A nanobody against a Shewanella Knr4/Smi1-like protein

We begin with a nanobody that rests all three of its binding loops, CDR1 to CDR3, against a Knr4/Smi1-like domain-containing protein from Shewanella. The structures and binding effects we discuss are plausible, but computed rather than measured.

Here is the target, possibly one domain of the protein: MDMVNEMIAQMSSYWSTPKVAIHRGAEIPFKLRCSFFDGVEEYRLSGITANLPLEAKEFYLATDGATLFKDDKYGQWGLKIYCLDEIADATNRYQSERISDALEGDLIIGEFVGDSDYLLLRCNLKSADFGSVVIVSAIDSRIDWDVVAADLGIFLRKFNSFQGDKYWEIT

And here is the starting nanobody: QVQLQESGGGLVQPGGSLRLSCAASGFPIIFNLMRWYRQAPGEEREFVAFIKGLGGKTNYADSVKGRFTISRDNGKNTLYLQMNSLKPEDTAVYFCVASRGAGKQSWGQGTQVTVSS

The two are predicted to dock like this:
């Protein structure tokens, strides 16, 4: 089982019902939950981009989007990973909003509900950063954005191990 | 119903201090990116400061760095802007803004700050 499917299985096993989470040594004041969906058929993957990294293919074959570590009371925290049909519109909005920051191969695959950050996947085969996961900061220019994982599988493992905390923001 | 209510504005002499408050209702601010913006007459809205949810990372516009402090009290569900060493250039309506996800924002009505001798 690849790391993406392993992480989906682990999150589905534990976080399918709301649970207490510890962020930075303290209980946060709300319980968190992960939700997953049916996977897409393989033929639909070619409609997103010519250069989708393997880990993203594995993810969408397993689940068409997800809500990760969503708070159980207000629905105002967590990571929404977009379903396939949402990615093109999200990427186009990002490109128009962030003209000076956007690069070829940027694919917006999610958003952090509580703040205005996005989850970005690097999809340029000619770039050394192909497959890496980047956080689009709502306030900072690209030079200050965090590269948070080498691939989506590693991102899911780290994000799960920190119980949905933004581990790249911990000093 | 989501609401943001600013208070604490007023008239102050140069070099003085004010503390702005923004009381939030309808949602807990602990999760949200919270910001202060300001707008002087005839000017575009200008970013002043932000504080991120959980963890509380902050940043400031260069024009206010070292003089203004953004903070929040999660127990009172209130955002603050402590403004010290005020200058005439700080005269503006100050707005509290909450990020709401999916490109949505909630804005307060603003509070007037006037720095004049």
């Amino acid at each position: 089982m690849d790391m993406v499917n392993e992480m989906i299985a682990q999150m589905s096993s534990y976080w399918s019902t709301p649970k207490v989470a510890i962020h930075r040594g303290a209980e946060i004041p709300f319980k968190l939950r992960c939700s997953f969906f049916d996977g897409v058929e393989e033929y639909r993957l070619s409609g997103i981009t010519a250069n989708l990294p393997l880990e993203a293919k594995e993810f969408y074959l397993a689940t068409d989007g997800a809500t990760l570590f969503k708070d159980d009371k207000y629905g105002q925290w967590g990571l929404k990973i977009y379903c396939l049909d949402e990615i093109a519109d999200a990427t186009n909005r990002y490109q128009s909003e962030r003209i000076s920051d956007a690069l070829e191969g940027d694919l917006i695959i999610g958003e952090f509900v509580g703040d205005s950050d996005y989850l970005l996947l690097r999809c340029n085969l000619k770039s050394a950063d192909f497959g890496s996961v980047v956080i689009v900061s709502a306030i900072d220019s690209r030079i200050d954005w965090d590269v948070v994982a080498a691939d989506l599988g590693i991102f899911l493992r780290k994000f799960n191990s920190f119980q949905g905390d933004k581990y790249w923001e911990i000093t | 119903q989501v609401q943001l209510q600013e208070s604490g504005g007023g008239l102050v002499q140069p070099g003085g201090s004010l503390r702005l408050s923004c009381a939030a209702s309808g949602f807990p601010i602990i999760f949200n990116l919270m910001r202060w913006y300001r707008q002087a007459p005839g000017e575009e809205r200008e970013f002043v400061a932000f504080i991120k949810g959980l963890g509380g990372k902050t940043n400031y516009a260069d024009s206010v760095k070292g003089r203004f402090t953004i903070s929040r009290d999660n127990g009172k569900n209130t955002l603050y802007l402590q403004m010290n060493s005020l200058k005439p250039e700080d005269t503006a309506v100050y707005f509290c803004v909450a990020s709401r996800g999916a490109g949505k924002q909630s804005w307060g009505q603003g509070t007037q700050v006037t720095v004049s001798s």

Numbering runs sequentially along each chain, not by an antibody scheme. In CDR1, Pro28 lies against the target's Phe30 and Tyr74, and Leu33 pairs backbones with target Gly114. In CDR2, Lys52 forms salt bridges with target Asp117 and Glu169. In CDR3, Gly101 pairs backbones with target Val113. This is our current lead.

1. We change phenylalanine 31 to leucine and glycine 55 to aspartate, and the design is expected to be a weaker binder. Phe31 sat against target Phe30, Asp71 and Trp77, while Gly55 in CDR2 only grazed target Arg24. Losing a ring beside two aromatic residues may hurt, but the design cannot be placed reliably, so its contacts are unknown.

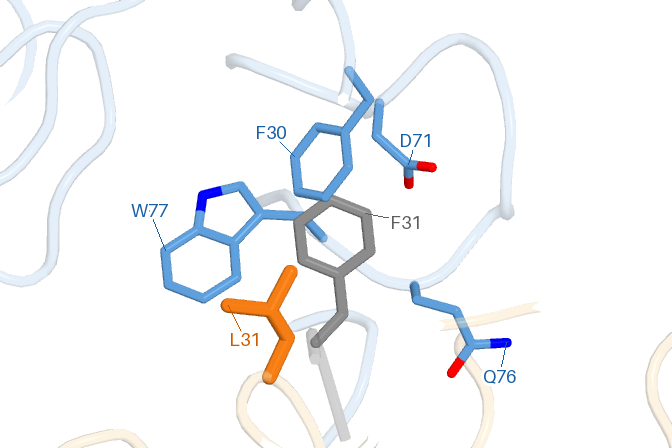
Phenylalanine 31 to leucine near target Phe30 and Trp77, with the old side chain gray, the new one orange and target residues blue. Throughout, dashed lines are the polar contacts of just the one model drawn; the discussion ignores those that don't recur across predictions.

2. Back on the starting design, changing phenylalanine 31 to arginine and glycine 55 to arginine is inferior by the score. Again no dependable structure emerges. A charged side chain may suit the aromatic patch poorly, though either change could be responsible.

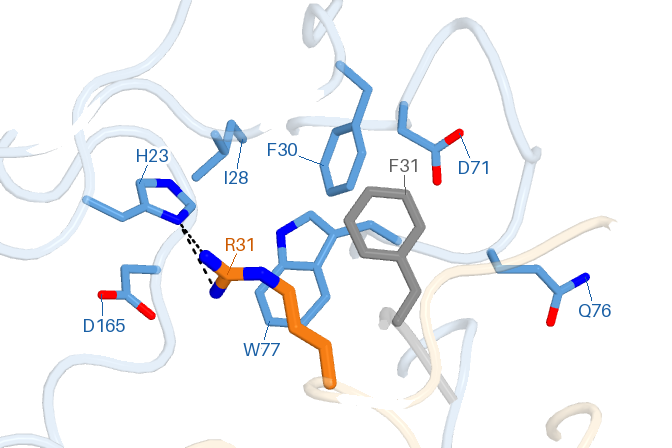
Phenylalanine 31 to arginine near target Phe30, Asp71 and Trp77.

3. Next come glycine 26 to alanine, arginine 35 to glutamate and phenylalanine 50 to tyrosine, and the design is about level by the score. In CDR2, Tyr50 keeps the contact with target Ile139 and adds a hydrogen bond to target Asp140. Binder positions 26 and 35 stay marginal. The added bond brings no net gain, and we keep the starting design.

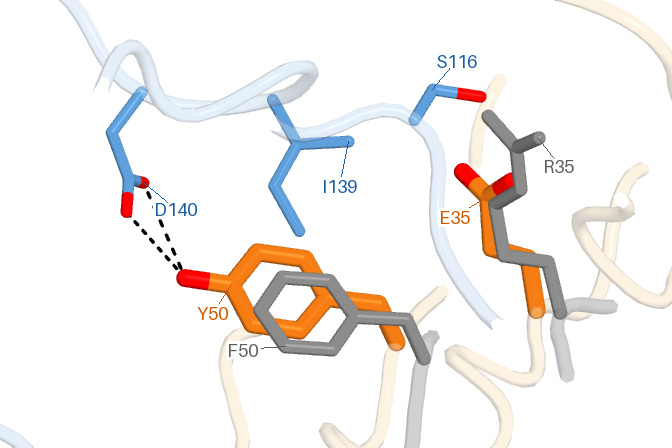
Phenylalanine 50 to tyrosine and arginine 35 to glutamate near target Ser116, Ile139 and Asp140.

4. With arginine 35 to leucine and arginine 100 to serine, we expect a weaker binder. Arg100 in CDR3 hydrogen-bonded to target Gln76, and serine may be too short to reach. Removing positive charges near an acidic surface could also matter, but the new placement is uncertain.

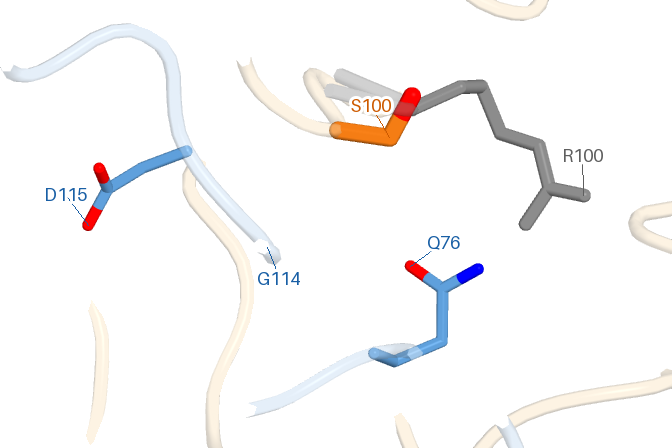
Arginine 100 to serine near target Gln76, Gly114 and Asp115.

5. Now we change glycine 26 to lysine, lysine 57 to arginine and alanine 102 to proline, and the design is far superior by the score. In CDR2, Lys57 had no stable partner, whereas Arg57 forms a salt bridge with target Asp140. In CDR3, Ala102 merely brushed target Glu111, whereas the proline ring nestles against Glu111, Ser116 and Tyr118. Lys26 stays peripheral. Both new interactions plausibly help, and this design becomes the current lead.

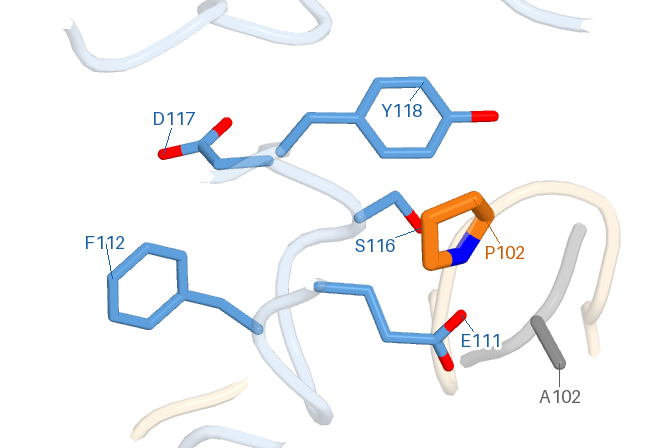
Alanine 102 to proline near target Glu111, Ser116 and Tyr118.

6. Changing phenylalanine 31 to glutamate, leucine 33 to asparagine and arginine 57 to tyrosine is expected to give a far weaker binder. There is no trustworthy structure to inspect. However, we give up the ring against target Phe30 and Trp77, the leucine against target Asp115 and Ile139, and the charge paired with target Asp140, any of which could matter.

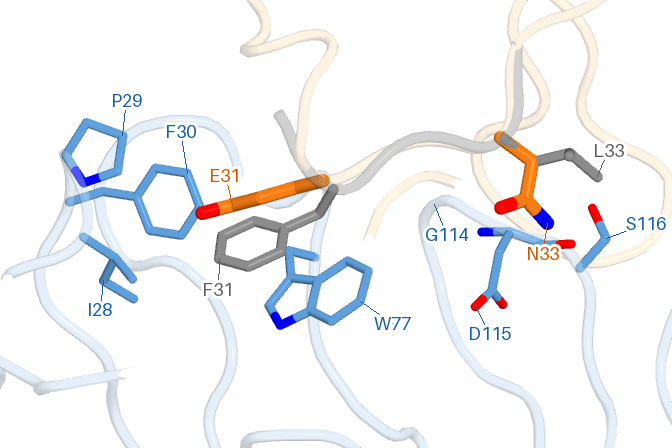
Phenylalanine 31 to glutamate and leucine 33 to asparagine, overlaid on the earlier pose near target Phe30, Trp77 and Asp115.

7. We change proline 28 to isoleucine and phenylalanine 31 to tyrosine, and expect a far stronger binder. The binder's Ile28 still lies against target Pro29, Phe30 and Tyr74, and adds a backbone hydrogen bond to target Gln76, perhaps because it has the amide hydrogen that proline lacks. Tyr31 keeps a ring against target Phe30 and Trp77, while neighboring Asn32 gains a hydrogen bond to target Gln76. Both changes carry forward.

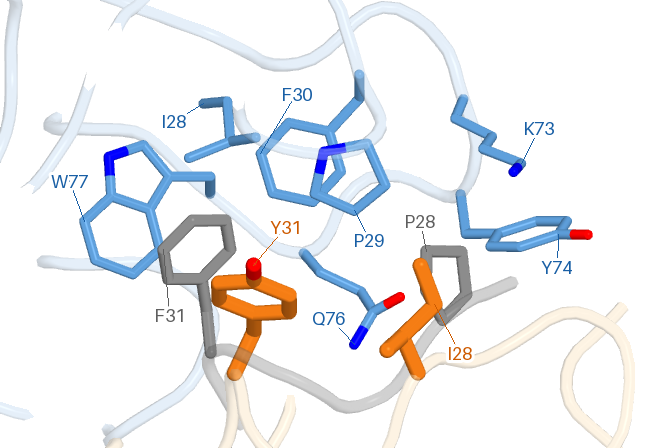
Proline 28 to isoleucine and phenylalanine 31 to tyrosine near target Phe30, Gln76 and Trp77.

8. Reverting lysine 26 to glycine and proline 102 to alanine is inferior by the score to the current lead. Gly26 hardly reaches target Tyr74, where the lysine had settled, and Ala102 keeps target Glu111 and Tyr118 but loses Ser116. The smaller residues seem to fill the interface less well, so lysine and proline stay.

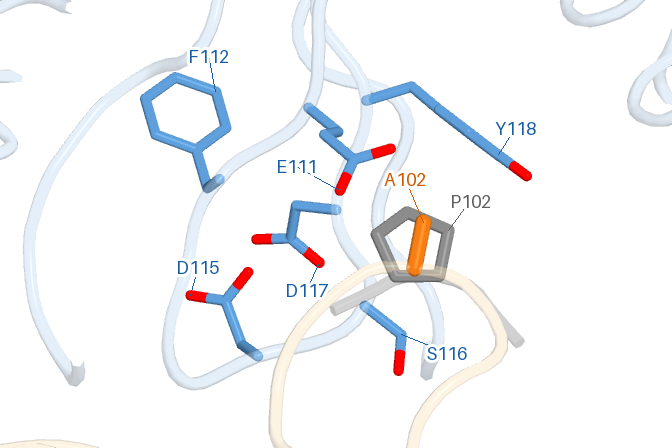
Proline 102 to alanine near target Glu111, Ser116 and Tyr118.

9. Next we combine isoleucine 28 to arginine, lysine 52 to asparagine and serine 99 to histidine. By the score, this is far inferior. Asparagine cannot replace the salt bridges from Lys52 to target Asp117 and Glu169. Arginine brings charge to a largely nonpolar patch, and histidine in CDR3 might crowd target Asp115. Without a reliable placement, these explanations remain guesses.

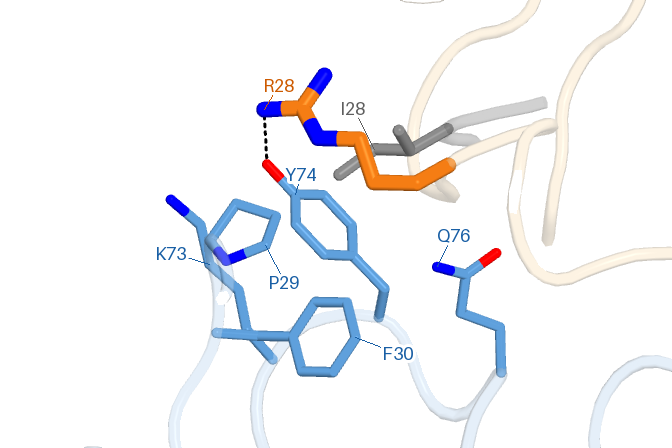
Isoleucine 28 to arginine near target Pro29, Phe30 and Tyr74.

10. A design changing phenylalanine 27 to tyrosine and tyrosine 31 to asparagine is expected to be a weaker binder. Tyr27 still leans on target Gln76, but Asn31 loses target Pro29 and Phe30, keeping only Trp77. The binder's Asn32 and Arg100 also lose hydrogen bonds. The missing ring at position 31 looks the likelier cause.

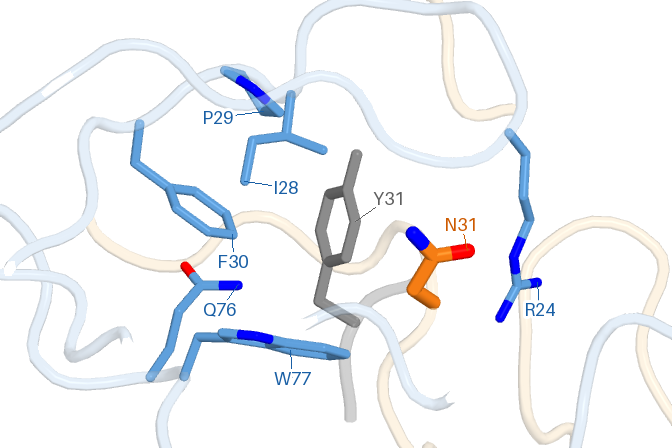
Tyrosine 31 to asparagine near target Pro29, Phe30 and Trp77.

11. With tyrosine 31 to alanine, asparagine 32 to glutamine and leucine 33 to isoleucine, the design is far inferior by the score. Gln32 preserves the asparagine's contacts, but Ala31 reaches only target Phe30, and Ile33 loses both target Ile139 and the backbone bond to target Gly114. Shape may therefore matter at position 33, since isoleucine is similarly hydrophobic but branches nearer the backbone.

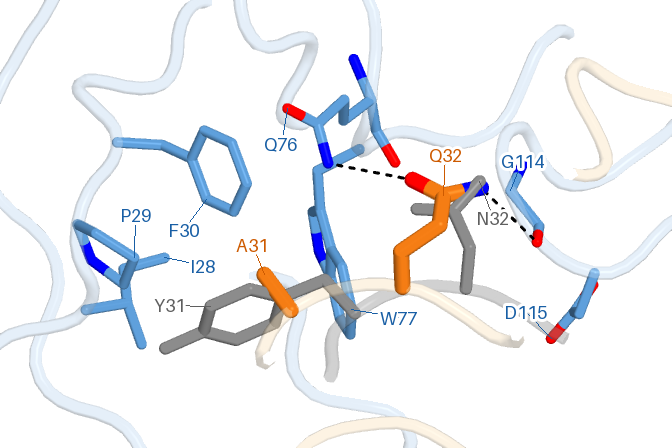
Tyrosine 31 to alanine and asparagine 32 to glutamine near target Phe30, Gln76 and Gly114.

12. We change isoleucine 28 to tyrosine, leucine 33 to asparagine and lysine 104 to histidine, and expect a much weaker binder. Tyr28 adds a hydrogen bond to target Lys73, and Asn33 adds one to the backbone of target Asp115. Yet Asn33 no longer touches target Ile139, and His104 in CDR3 drops the salt bridge to target Glu111. The new bonds apparently cannot repay those losses.

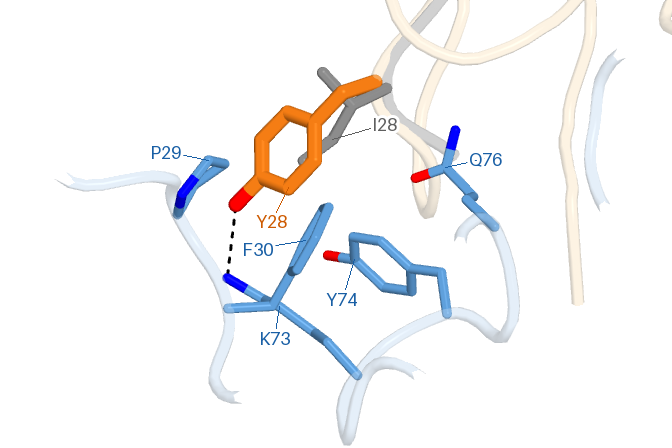
Isoleucine 28 to tyrosine near target Phe30, Lys73 and Tyr74.

13. Changing phenylalanine 27 to histidine and phenylalanine 50 to leucine is far inferior by the score. The phenylalanines rested on target Gln76 and Ile139, respectively. Smaller side chains may cover those residues less well, but the modelled complex is too uncertain to tell us.

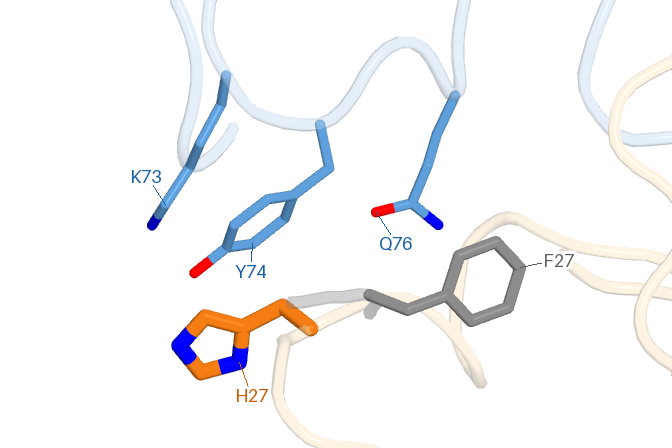
Phenylalanine 27 to histidine, overlaid on the earlier pose near target Lys73, Tyr74 and Gln76.

14. Now take isoleucine 28 to phenylalanine, leucine 33 to aspartate and lysine 104 to arginine. This is expected to be a far weaker binder. Phe28 keeps the isoleucine's contacts, and Arg104 keeps the salt bridge. Suspicion falls on Asp33, which loses target Ile139 and puts negative charge beside target Asp115 and Asp117. Design 7 remains the current lead.

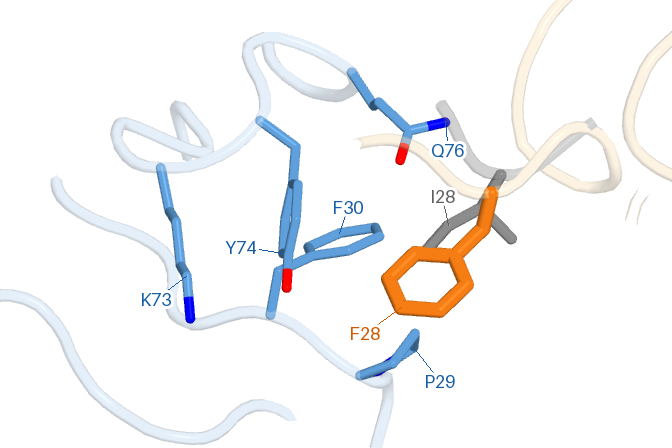
Isoleucine 28 to phenylalanine near target Pro29, Phe30 and Tyr74.

15. We change isoleucine 30 to serine and glycine 53 to serine, and the design is superior by the score. Binder position 30 has no lasting contact either way. In CDR2, Ser53 hydrogen-bonds to target Asp115 through both backbone and side chain, where glycine had no steady partner. That aspartate also gains a backbone bond from Leu33 and a salt bridge from Lys52. This network probably explains the gain, and we keep both changes.

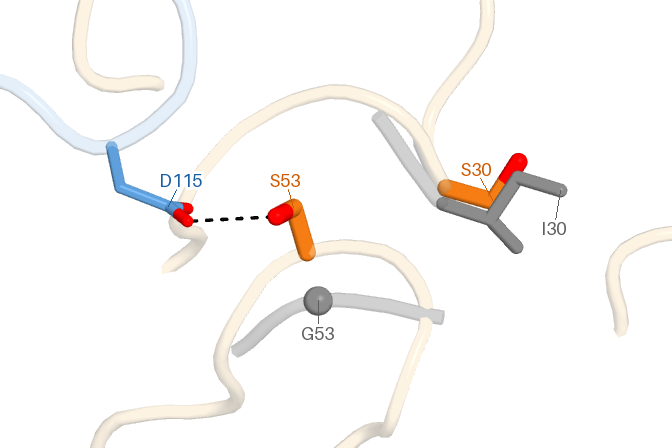
Glycine 53 to serine and isoleucine 30 to serine, shown with target Asp115.

Design 15 is the best overall, and is expected to be a far stronger binder than the start. It carries Lys26, Ile28, Ser30, Tyr31, Ser53, Arg57 and Pro102, and its interface is predicted with confidence.

Here is its sequence: QVQLQESGGGLVQPGGSLRLSCAASKFIISYNLMRWYRQAPGEEREFVAFIKSLGGRTNYADSVKGRFTISRDNGKNTLYLQMNSLKPEDTAVYFCVASRGPGKQSWGQGTQVTVSS

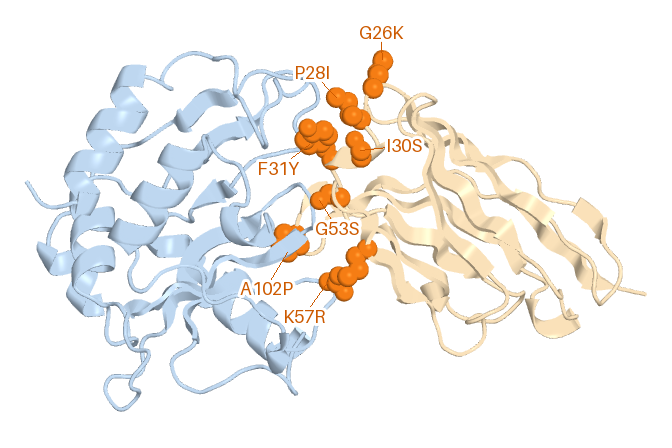
The whole final complex, with the target pale blue, the binder pale orange and side chains that differ from the start as orange spheres.

So what does this target want? Our changes came in groups, so individual roles are inferred. In CDR1, the predictions favor an aromatic ring at position 31 against target Phe30 and Trp77, a hydrophobic residue at 28 whose backbone can bond to target Gln76, and leucine at 33, reaching target Ile139 while pairing with target Gly114.

In the other loops, they favor a ring at position 50, proline at 102, and partners for the target's acids: lysine at 52 for Asp115 and Glu169, serine at 53 for Asp115, arginine at 57 for Asp140, and a positive charge at 104 for Glu111. They argue against removing the ring at 31, putting a polar or acidic residue at 33, or trading salt bridges and close packing for extra hydrogen bonds.